# Reading a Binding Site: Substitutions Against a YciI Family Protein

The target is a YciI family protein from *Gulosibacter sediminis*; the sequence shown may be one domain of it. Its binding site poses a mixed chemical problem. Target helices offer a greasy surface built from Leu18, Phe21, Ala22, Pro26, Ala29 and Val32, but charged residues surround it: Glu19, Glu33, Arg36, Asp49, Arg50 and Asp52. A binder must cover the first without mishandling the second.

Target sequence: MPQYIIYFNQQWVSEHSLEWFAERGPLAAAVVEEMRKAGVLIFAAGVDDRVDAAVTAEPTGAGAKITNGLFAESEQHLGGLTLIEVADDAAAADWGGRLAEACGWPQQIRRVD

The binder is a 74-residue miniprotein. Its third helix supplies most of the contacts, largely through phenylalanines and valines, while helices 1 and 2 and a loop add others at the edges.

Starting binder sequence: KKKKKKMSKEEMEEAIEKMKEDFKEDFKNGNLSEEDLQEYIKEFKEFFEENGLSPFSFFFLVVDLVILYFELNQ

Predicted structure:
């Protein structure tokens, strides 16, 4: 059965109050719980949004170069991800759509074999 | 106006982990109601407000607490 990643980047989330996020959290959790009960959930997690806690590894051919911070050439940063296993693209899009509505921001759905 | 001591990054992380452990301990000692869950969410919200912490981190904390609540009340 194919696997899909449902993810969003931090830049896709508009600025909101903590009260707004307190309201969205339970809605998103309910969708994740539905995924778990349906047996499709592999893994879900938020990504640490602290820029100064990240590191970048780049190849040199003679060992990786490790640099503090996010990859400087990227303007977008992973915010969170959900991995699911479902029958087809339509099923994945349905779950991704439910998650996007619950969170209140876009979700990208891609197959990950 | 209460004066708030500025916490180090490590102190804030430890405080959040302690609050998470308190939440889990309450579950071990009995079922939490929806009202109990909302009181925990409010407590974490106030902590994040007072320390200027990330709204994303708060969102994911809320998601984690609610999922745990669902799993323990099944």
């Amino acid at each position: 059965m194919p696997q899909y990643i449902i993810y969003f980047n931090q830049q896709w989330v508009s600025e909101h109050s903590l009260e707004w996020f307190a309201e969205r959290g339970p809605l998103a959790a309910a969708v994740v719980e539905e995924m778990r009960k349906a047996g499709v959930l592999i893994f879900a997690a938020g990504v640490d949004d602290r820029v100064d806690a990240a590191v970048t590894a780049e190849p040199t051919g003679a060992g990786a170069k490790i640099t503090n911070g996010l990859f400087a050439e990227s303007e977008q940063h992973l915010g969170g991800l959900t991995l699911i296993e479902v029958a087809d693209d339509a099923a994945a899009a349905d779950w991704g759509g439910r998650l996007a509505e619950a969170c209140g921001w876009p979700q990208q759905i891609r197959r990950v074999d | 106006k209460k004066k708030k001591k500025k916490m180090s990054k490590e102190e804030m992380e430890e405080a959040i982990e302690k609050m998470k452990e308190d939440f889990k301990e309450d579950f071990k000692n009995g079922n939490l109601s929806e009202e109990d869950l909302q009181e925990y969410i409010k407590e974490f919200k106030e902590f994040f407000e007072e320390n200027g912490l990330s709204p994303f981190s708060f969102f994911f904390l809320v998601v984690d607490l609610v999922i745990l609540y669902f799993e323990l009340n099944q």

Every structure here is modelled, and every effect on binding is a computed score, not a laboratory measurement. Each step tests one or two substitutions on the parent, the best design so far. The parent changes only when a step is predicted to improve on it.

## Step 1: Val62Ala with Glu71Tyr

What happens when helix 3 of the binder gets a smaller side chain at position 62 and an aromatic one, in place of a charge, at position 71?

Result: The pair is expected to hurt binding, so the parent stays. Val62 packs against target Gly25 and Pro26; Ala62 only grazes Gly25. Tyr71 finds no steady partner, and binder Phe70 loses Ala29. Lost greasy contact probably contributes, but the two substitutions cannot be separated.

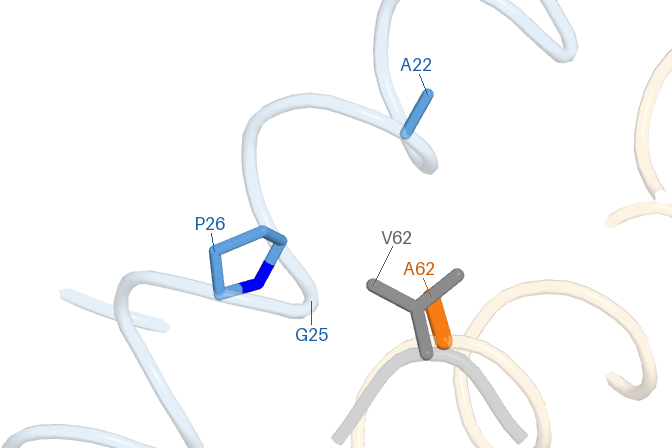
Val62Ala, with the old side chain in gray, the new one in orange and target residues Ala22, Gly25 and Pro26 in blue. Each close-up shows one of several predicted models, with close polar atoms joined by dashes; the discussion ignores those that don't recur across predictions.

## Step 2: Lys45Val

Position 45 is on binder helix 2. Can a short greasy side chain replace a long charged one?

Result: Predicted binding is weaker with valine, and the parent is kept. Lys45 lies against target Leu18 and Glu19. Val45 makes only slight contact with these and Ala22. Valine is shorter and cannot offer a positive charge near Glu19, which may be the reason.

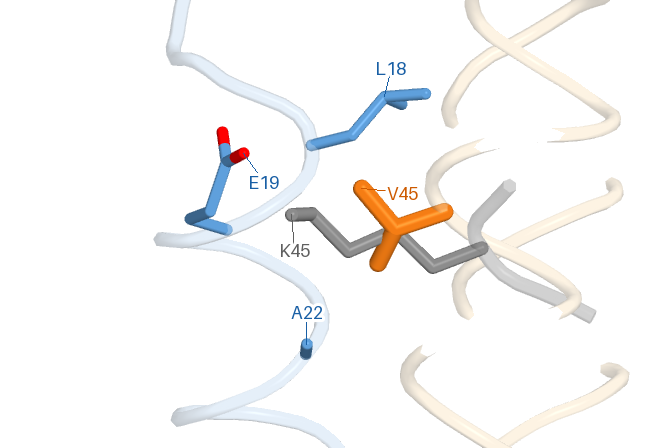
Lys45Val beside target residues Leu18, Glu19 and Ala22.

## Step 3: Glu49Leu

Further along helix 2, does it matter whether position 49 is charged or greasy?

Result: Hardly at all: predicted affinity is about level with the parent, which stays. Both Glu49 and Leu49 pack on target Leu18. The shared contact suggests that neither side chain has a clear advantage here.

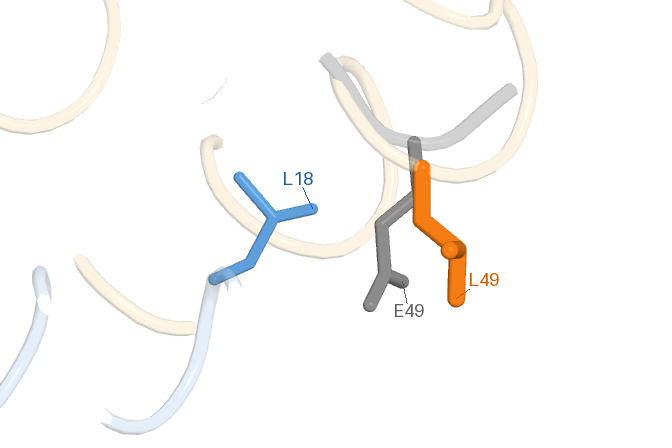
Glu49Leu beside target residue Leu18.

## Step 4: Phe59Gly

Position 59 is in the first half of helix 3. What if its aromatic ring is removed altogether?

Result: The glycine variant underperforms the parent in silico by a wide margin and is dropped. Phe59 packs on five target residues: Phe21, Arg24, Gly25, Ala28 and Trp105. Gly59 just brushes Phe21. Binder Ser54 also loses its hydrogen bond to Asp49, and Val63 loses Ala29. The likeliest reason is the loss of a large aromatic side chain.

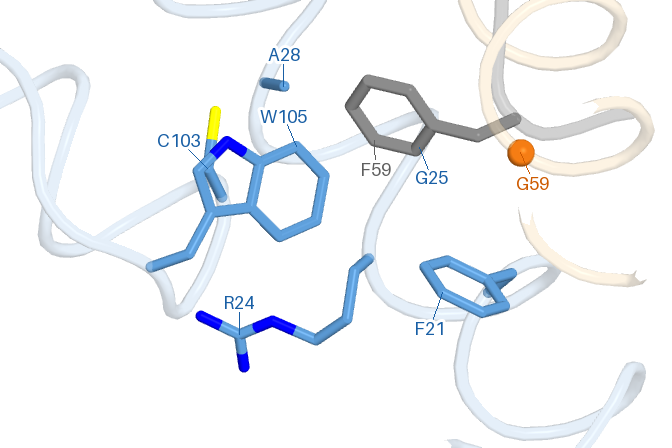
Phe59Gly beside target residues Phe21, Arg24, Gly25, Ala28, Cys103 and Trp105.

## Step 5: Phe58Gln with Val66Phe

Two helix 3 positions change together: 58 becomes polar and 66 becomes bulkier. Can the interface absorb both?

Result: Predicted binding is much weaker, and the parent remains. Phe58 packs on target Leu18, Phe21 and Ala22, and Val66 on Pro26 and Ala29. The model cannot place the new side chains reliably, so their contacts can't be read. A polar group on a greasy patch is one possible cause, extra bulk another.

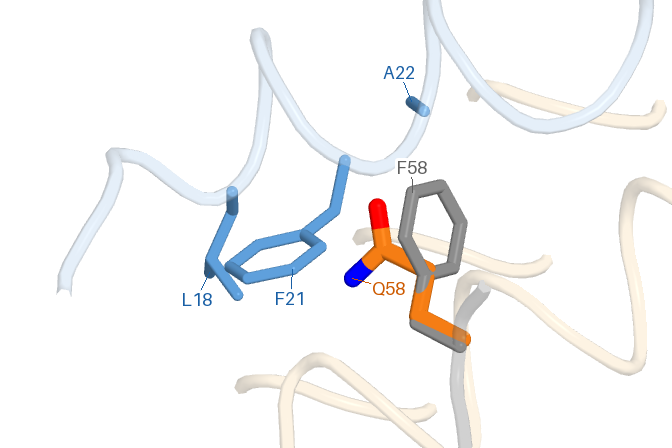
Phe58Gln beside target residues Leu18, Phe21 and Ala22.

## Step 6: Glu13Arg with Lys45Arg

On helix 1, position 13 switches from negative to positive; on helix 2, position 45 keeps its positive charge. What does the pair do?

Result: Predicted affinity is essentially unchanged, and the parent stays. Glu13 forms a salt bridge with target Arg50, which Arg13 cannot do because the charges now match. Arg45 keeps the lysine's contacts with Leu18 and Glu19. The Glu13 salt bridge therefore seems dispensable, at least in this pairing.

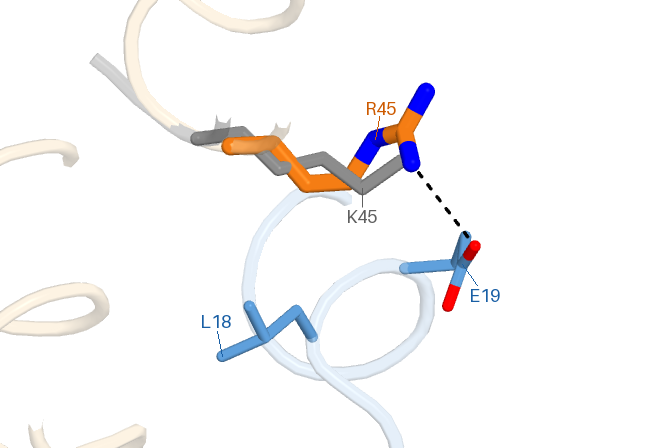
Lys45Arg beside target residues Leu18 and Glu19.

## Step 7: Val63Ala

Position 63 sits mid-helix 3. Is a slightly smaller greasy side chain enough?

Result: No; this substitution is expected to hurt severely, and the parent is retained. Val63 packs on target Gly25 and Ala29, while Ala63 keeps only Gly25. The trimmed side chain probably leaves the surface near Ala29 poorly filled, though so large an effect from one lost contact is striking.

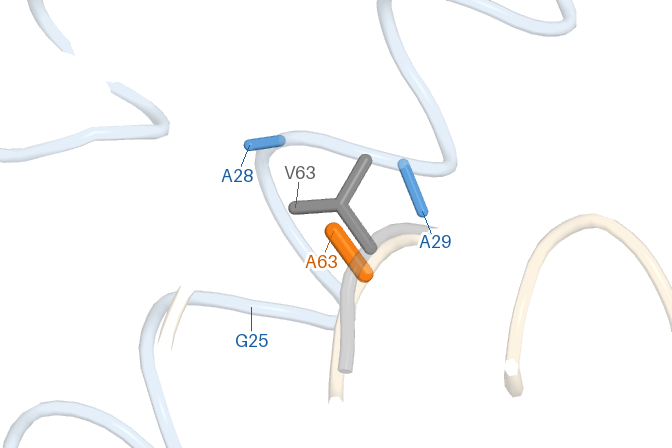
Val63Ala beside target residues Gly25, Ala28 and Ala29.

## Step 8: Phe56Tyr

Near the start of helix 3, can position 56 take an aromatic ring that also carries a hydroxyl?

Result: It can, with no real change in predicted binding, so the parent stands. Phe56 packs on target Phe8, Gln10, Val13 and Asp49. Tyr56 gives up Val13 but touches Gly79, and its side chain hydrogen-bonds to that residue's backbone. The gain and the loss may roughly cancel.

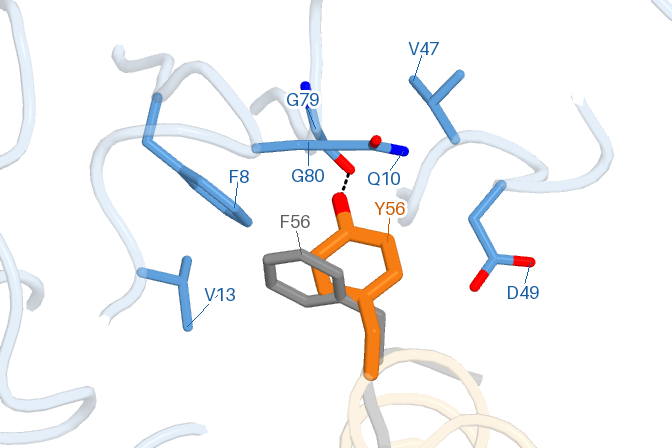
Phe56Tyr beside target residues Phe8, Gln10, Val13, Val47, Asp49, Gly79 and Gly80.

## Step 9: Pro55Lys

Position 55 opens helix 3. What does a long, positively charged side chain do in place of a proline?

Result: The lysine variant outperforms the parent in silico and becomes the new parent. Pro55 packs on target Leu18 and Phe21; Lys55 keeps Phe21, and binder Phe60 gains contact with Gly79. A positive charge may also suit this area, since target Glu15 is nearby, but the listed contacts alone do not account for the gain.

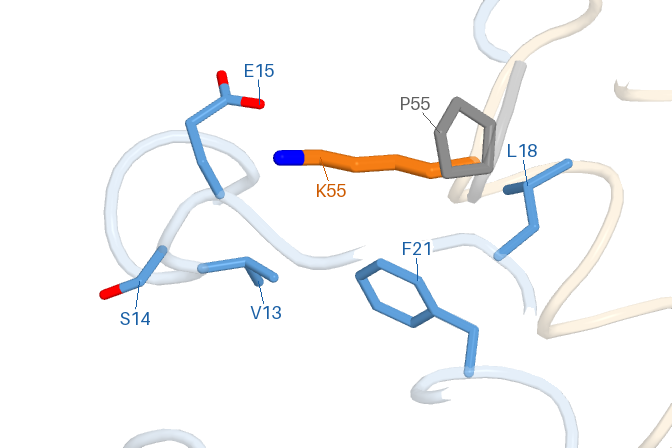
Pro55Lys beside target residues Val13, Ser14, Glu15, Leu18 and Phe21.

## Step 10: Ile41Ala with Phe70Lys

Now helix 2 loses bulk at position 41, and helix 3 swaps an aromatic ring for a charge at position 70. How does the new parent respond?

Result: Predicted affinity is far lower, and the parent is unchanged. Ile41 loses its contact with target Ala22. Phe70 packs on Ala29, Ala30 and Glu33, but Lys70 scarcely meets the last two. Binder Lys9 exchanges a salt bridge with Asp52 for packing on Arg50, and Ser57 loses a hydrogen bond to Asp49. Reduced greasy contact may matter most, but the blame can't be divided.

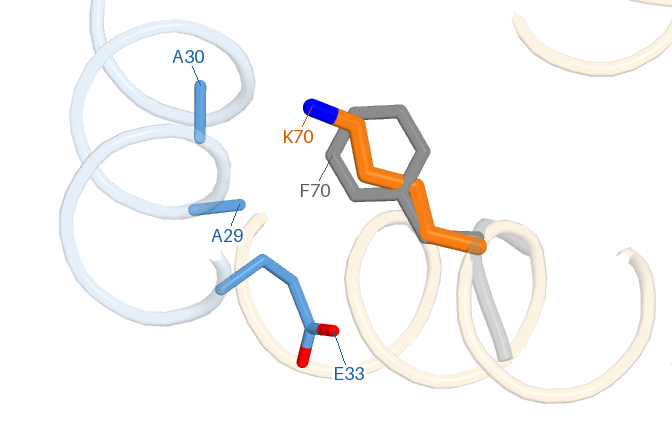
Phe70Lys beside target residues Ala29, Ala30 and Glu33.

## Step 11: Phe56Met

Back at position 56, is an aromatic ring needed, or will a flexible greasy chain serve?

Result: Methionine is predicted to bind about as well as phenylalanine, and the parent holds. Met56 keeps target Phe8 and Val13, drops Gln10 and Asp49, and reaches Phe21 and Trp105. Binder Phe60 loses Gly79, while Lys55 gains Leu18 and a hydrogen bond to the backbone of His16. Greasy character appears to be enough here.

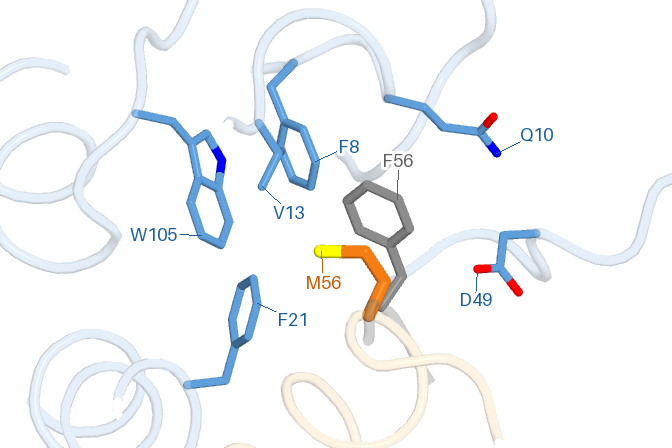
Phe56Met beside target residues Phe8, Gln10, Val13, Phe21, Asp49 and Trp105.

## Step 12: Ser54Arg

The loop before helix 3 faces target Asp49. Does a positive charge at position 54 improve on a small polar side chain?

Result: Predicted binding is weaker, so the parent stays. Ser54 hydrogen-bonds to Asp49, and Arg54 replaces that with a salt bridge and packing on the same residue. Meanwhile binder Lys9 loses its salt bridge with Asp52. That loss may offset the gain, but the contacts do not settle the matter.

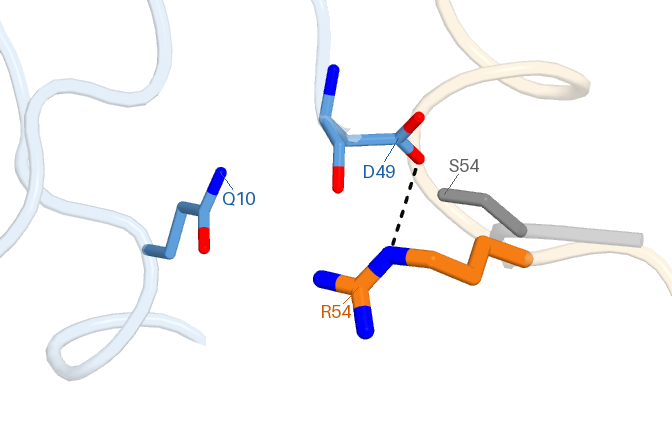
Ser54Arg beside target residues Gln10 and Asp49.

## Step 13: Phe60Ser

What if the ring at position 60, on helix 3, gives way to a small polar side chain?

Result: Predicted affinity barely moves, and the parent is kept. Phe60 packs on target Phe8, Gly46 and Gly79, whereas Ser60 has only a faint contact with Gly46. Binder Gln74 gains a hydrogen bond to Arg36, which may compensate in part. The ring's contacts seem to be worth less than their number implies.

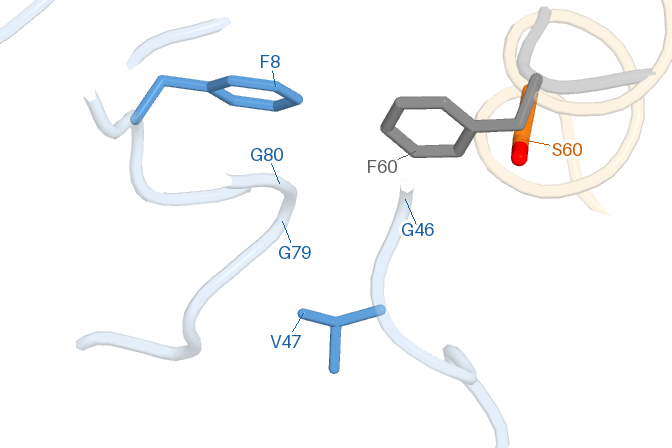
Phe60Ser beside target residues Phe8, Gly46, Val47, Gly79 and Gly80.

## Step 14: Ser57Arg with Phe70Leu

On helix 3, position 57 gains a positive charge and position 70 trades its ring for a smaller greasy side chain. Is this pair useful?

Result: The pair is expected to help, and both substitutions enter the parent. Yet contacts are mostly lost: Ser57 gives up its hydrogen bond to target Asp49, Arg57 finds no steady partner, Leu70 keeps only Glu33 of Phe70's three contacts, and binder Glu13 loses its salt bridge with Arg50. The contacts leave the gain unexplained, and neither substitution can claim it.

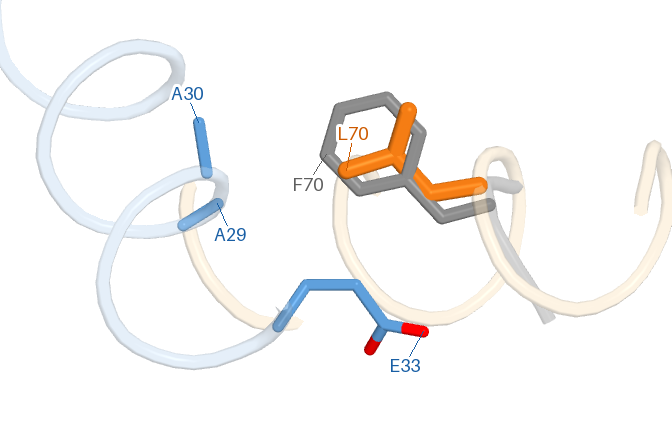
Phe70Leu beside target residues Ala29, Ala30 and Glu33.

## Step 15: Phe59Pro with Val63Arg

Positions 59 and 63 change together, one to proline and the other to a large charged side chain. Can helix 3 still dock?

Result: Predicted binding is much weaker, and the parent remains. Phe59 covers target Phe21, Arg24, Gly25, Ala28 and Trp105; Val63 covers Gly25 and Ala29. Neither replacement is placed reliably. Proline tends to disrupt helices and arginine brings charge to a greasy surface, so either could be responsible.

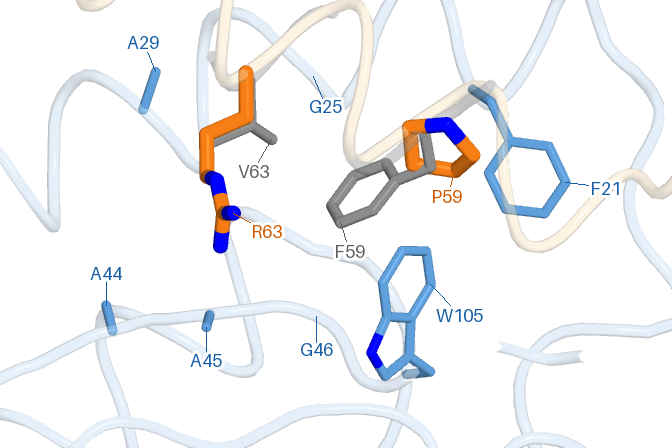
Phe59Pro and Val63Arg beside target residues Phe21, Gly25, Ala29, Ala44, Ala45, Gly46 and Trp105.

## Step 16: Phe56Leu with Gln74Ser

Can position 56 accept leucine while the tail residue at position 74 is shortened?

Result: Yes, at no noticeable cost in predicted affinity, though the parent stays. Leu56 keeps target Phe8, loses Gln10 and Val13, and meets Trp105. Gln74's hydrogen bonds to Glu33 and Arg36 vanish, leaving Ser74 with faint contacts. Elsewhere, binder Glu13 regains its salt bridge with Arg50, and Lys55 gains Leu18 and a hydrogen bond to the backbone of His16. These gains may balance the losses.

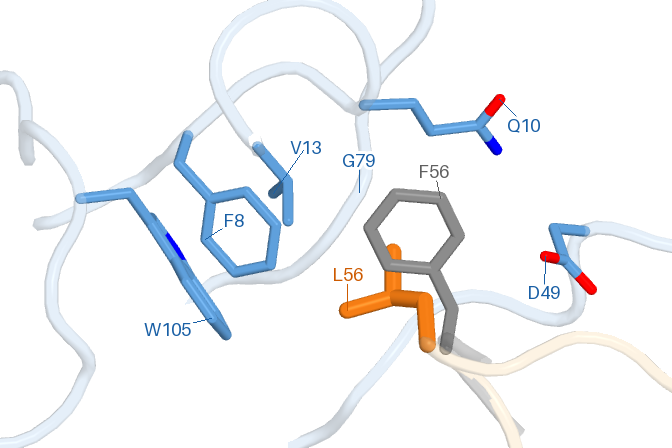
Phe56Leu, from the paired step, beside target residues Phe8, Gln10, Val13, Asp49, Gly79 and Trp105.

## Step 17: Phe56Leu

What does the leucine do alone, with Gln74 left in place?

Result: Again predicted binding is much the same as the parent's, and the parent is kept. Leu56 makes the same contacts as in the pair, and the same gains appear at Glu13 and Lys55. Leucine is still greasy, which probably explains why it is tolerated.

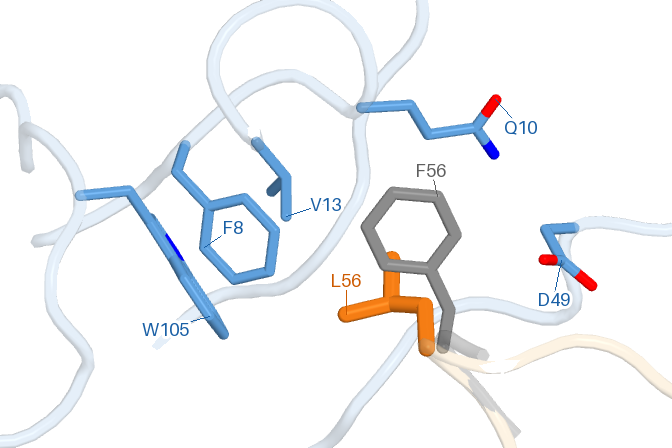
Phe56Leu, tested alone, beside target residues Phe8, Gln10, Val13, Asp49 and Trp105.

## Step 18: Val66Thr with Glu71Gln

Late in helix 3, position 66 becomes more polar at similar size, and position 71 loses its charge. Does either matter?

Result: Together they leave predicted affinity about where it was, and the parent stands. Thr66 keeps Val66's packing on target Pro26 and Ala29. Glu71 has a salt bridge with Arg36 but sits near the like-charged Glu33; Gln71 hydrogen-bonds to Glu33 instead. Removing that repulsion may repay the lost salt bridge.

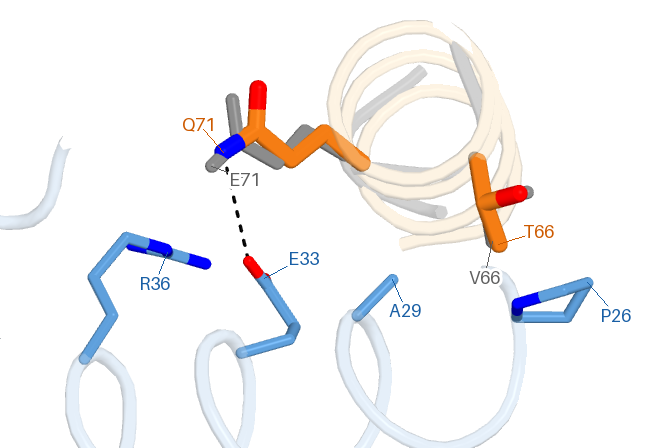
Val66Thr and Glu71Gln beside target residues Pro26, Ala29, Glu33 and Arg36.

## The best design

The overall best is the parent from step 14: the starting binder with Pro55Lys, Ser57Arg and Phe70Leu. Its predicted affinity is far higher than the starting design's, and its modelled interface is confident. In this model, Lys55 forms a salt bridge with target Glu15.

Final binder sequence: KKKKKKMSKEEMEEAIEKMKEDFKEDFKNGNLSEEDLQEYIKEFKEFFEENGLSKFRFFFLVVDLVILYLELNQ

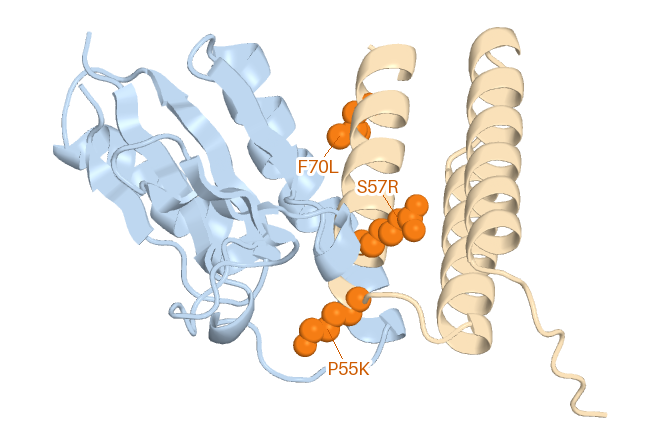
The whole final complex, with the target in pale blue, the binder in pale orange and the side chains that differ from the start as orange spheres.

## What this target wants from a binder

The predictions favor a greasy third helix laid against the target's Phe21, Gly25 and Ala29. Positions 59 and 63 matter most clearly: keep phenylalanine at 59 and valine at 63, since even alanine at 63 is costly. Phenylalanine at 58 and valine at 62 look worth keeping, but each was tested only alongside another substitution. At 66, threonine is tolerated in a pair, while the failure of phenylalanine there remains entangled with the change at 58.

Other positions are more forgiving. Position 56 accepts phenylalanine, tyrosine, methionine or leucine; 60 tolerates serine, and 49 takes glutamate or leucine.

At the edges, charge and length count. Lysine suits 55, and a long, positive side chain suits 45 better than valine. Small, polar serine is preferred to arginine at 54, even though arginine can pair with Asp49. Leucine at 70 belongs to a favorable pair and lysine to a poor one, which hints at a greasy preference without proving it.

Avoid trimming the central greasy contacts, and be wary of placing polar, charged or helix-breaking residues among them. Nor should contacts simply be counted: some losses cost little, and one favorable pair loses several.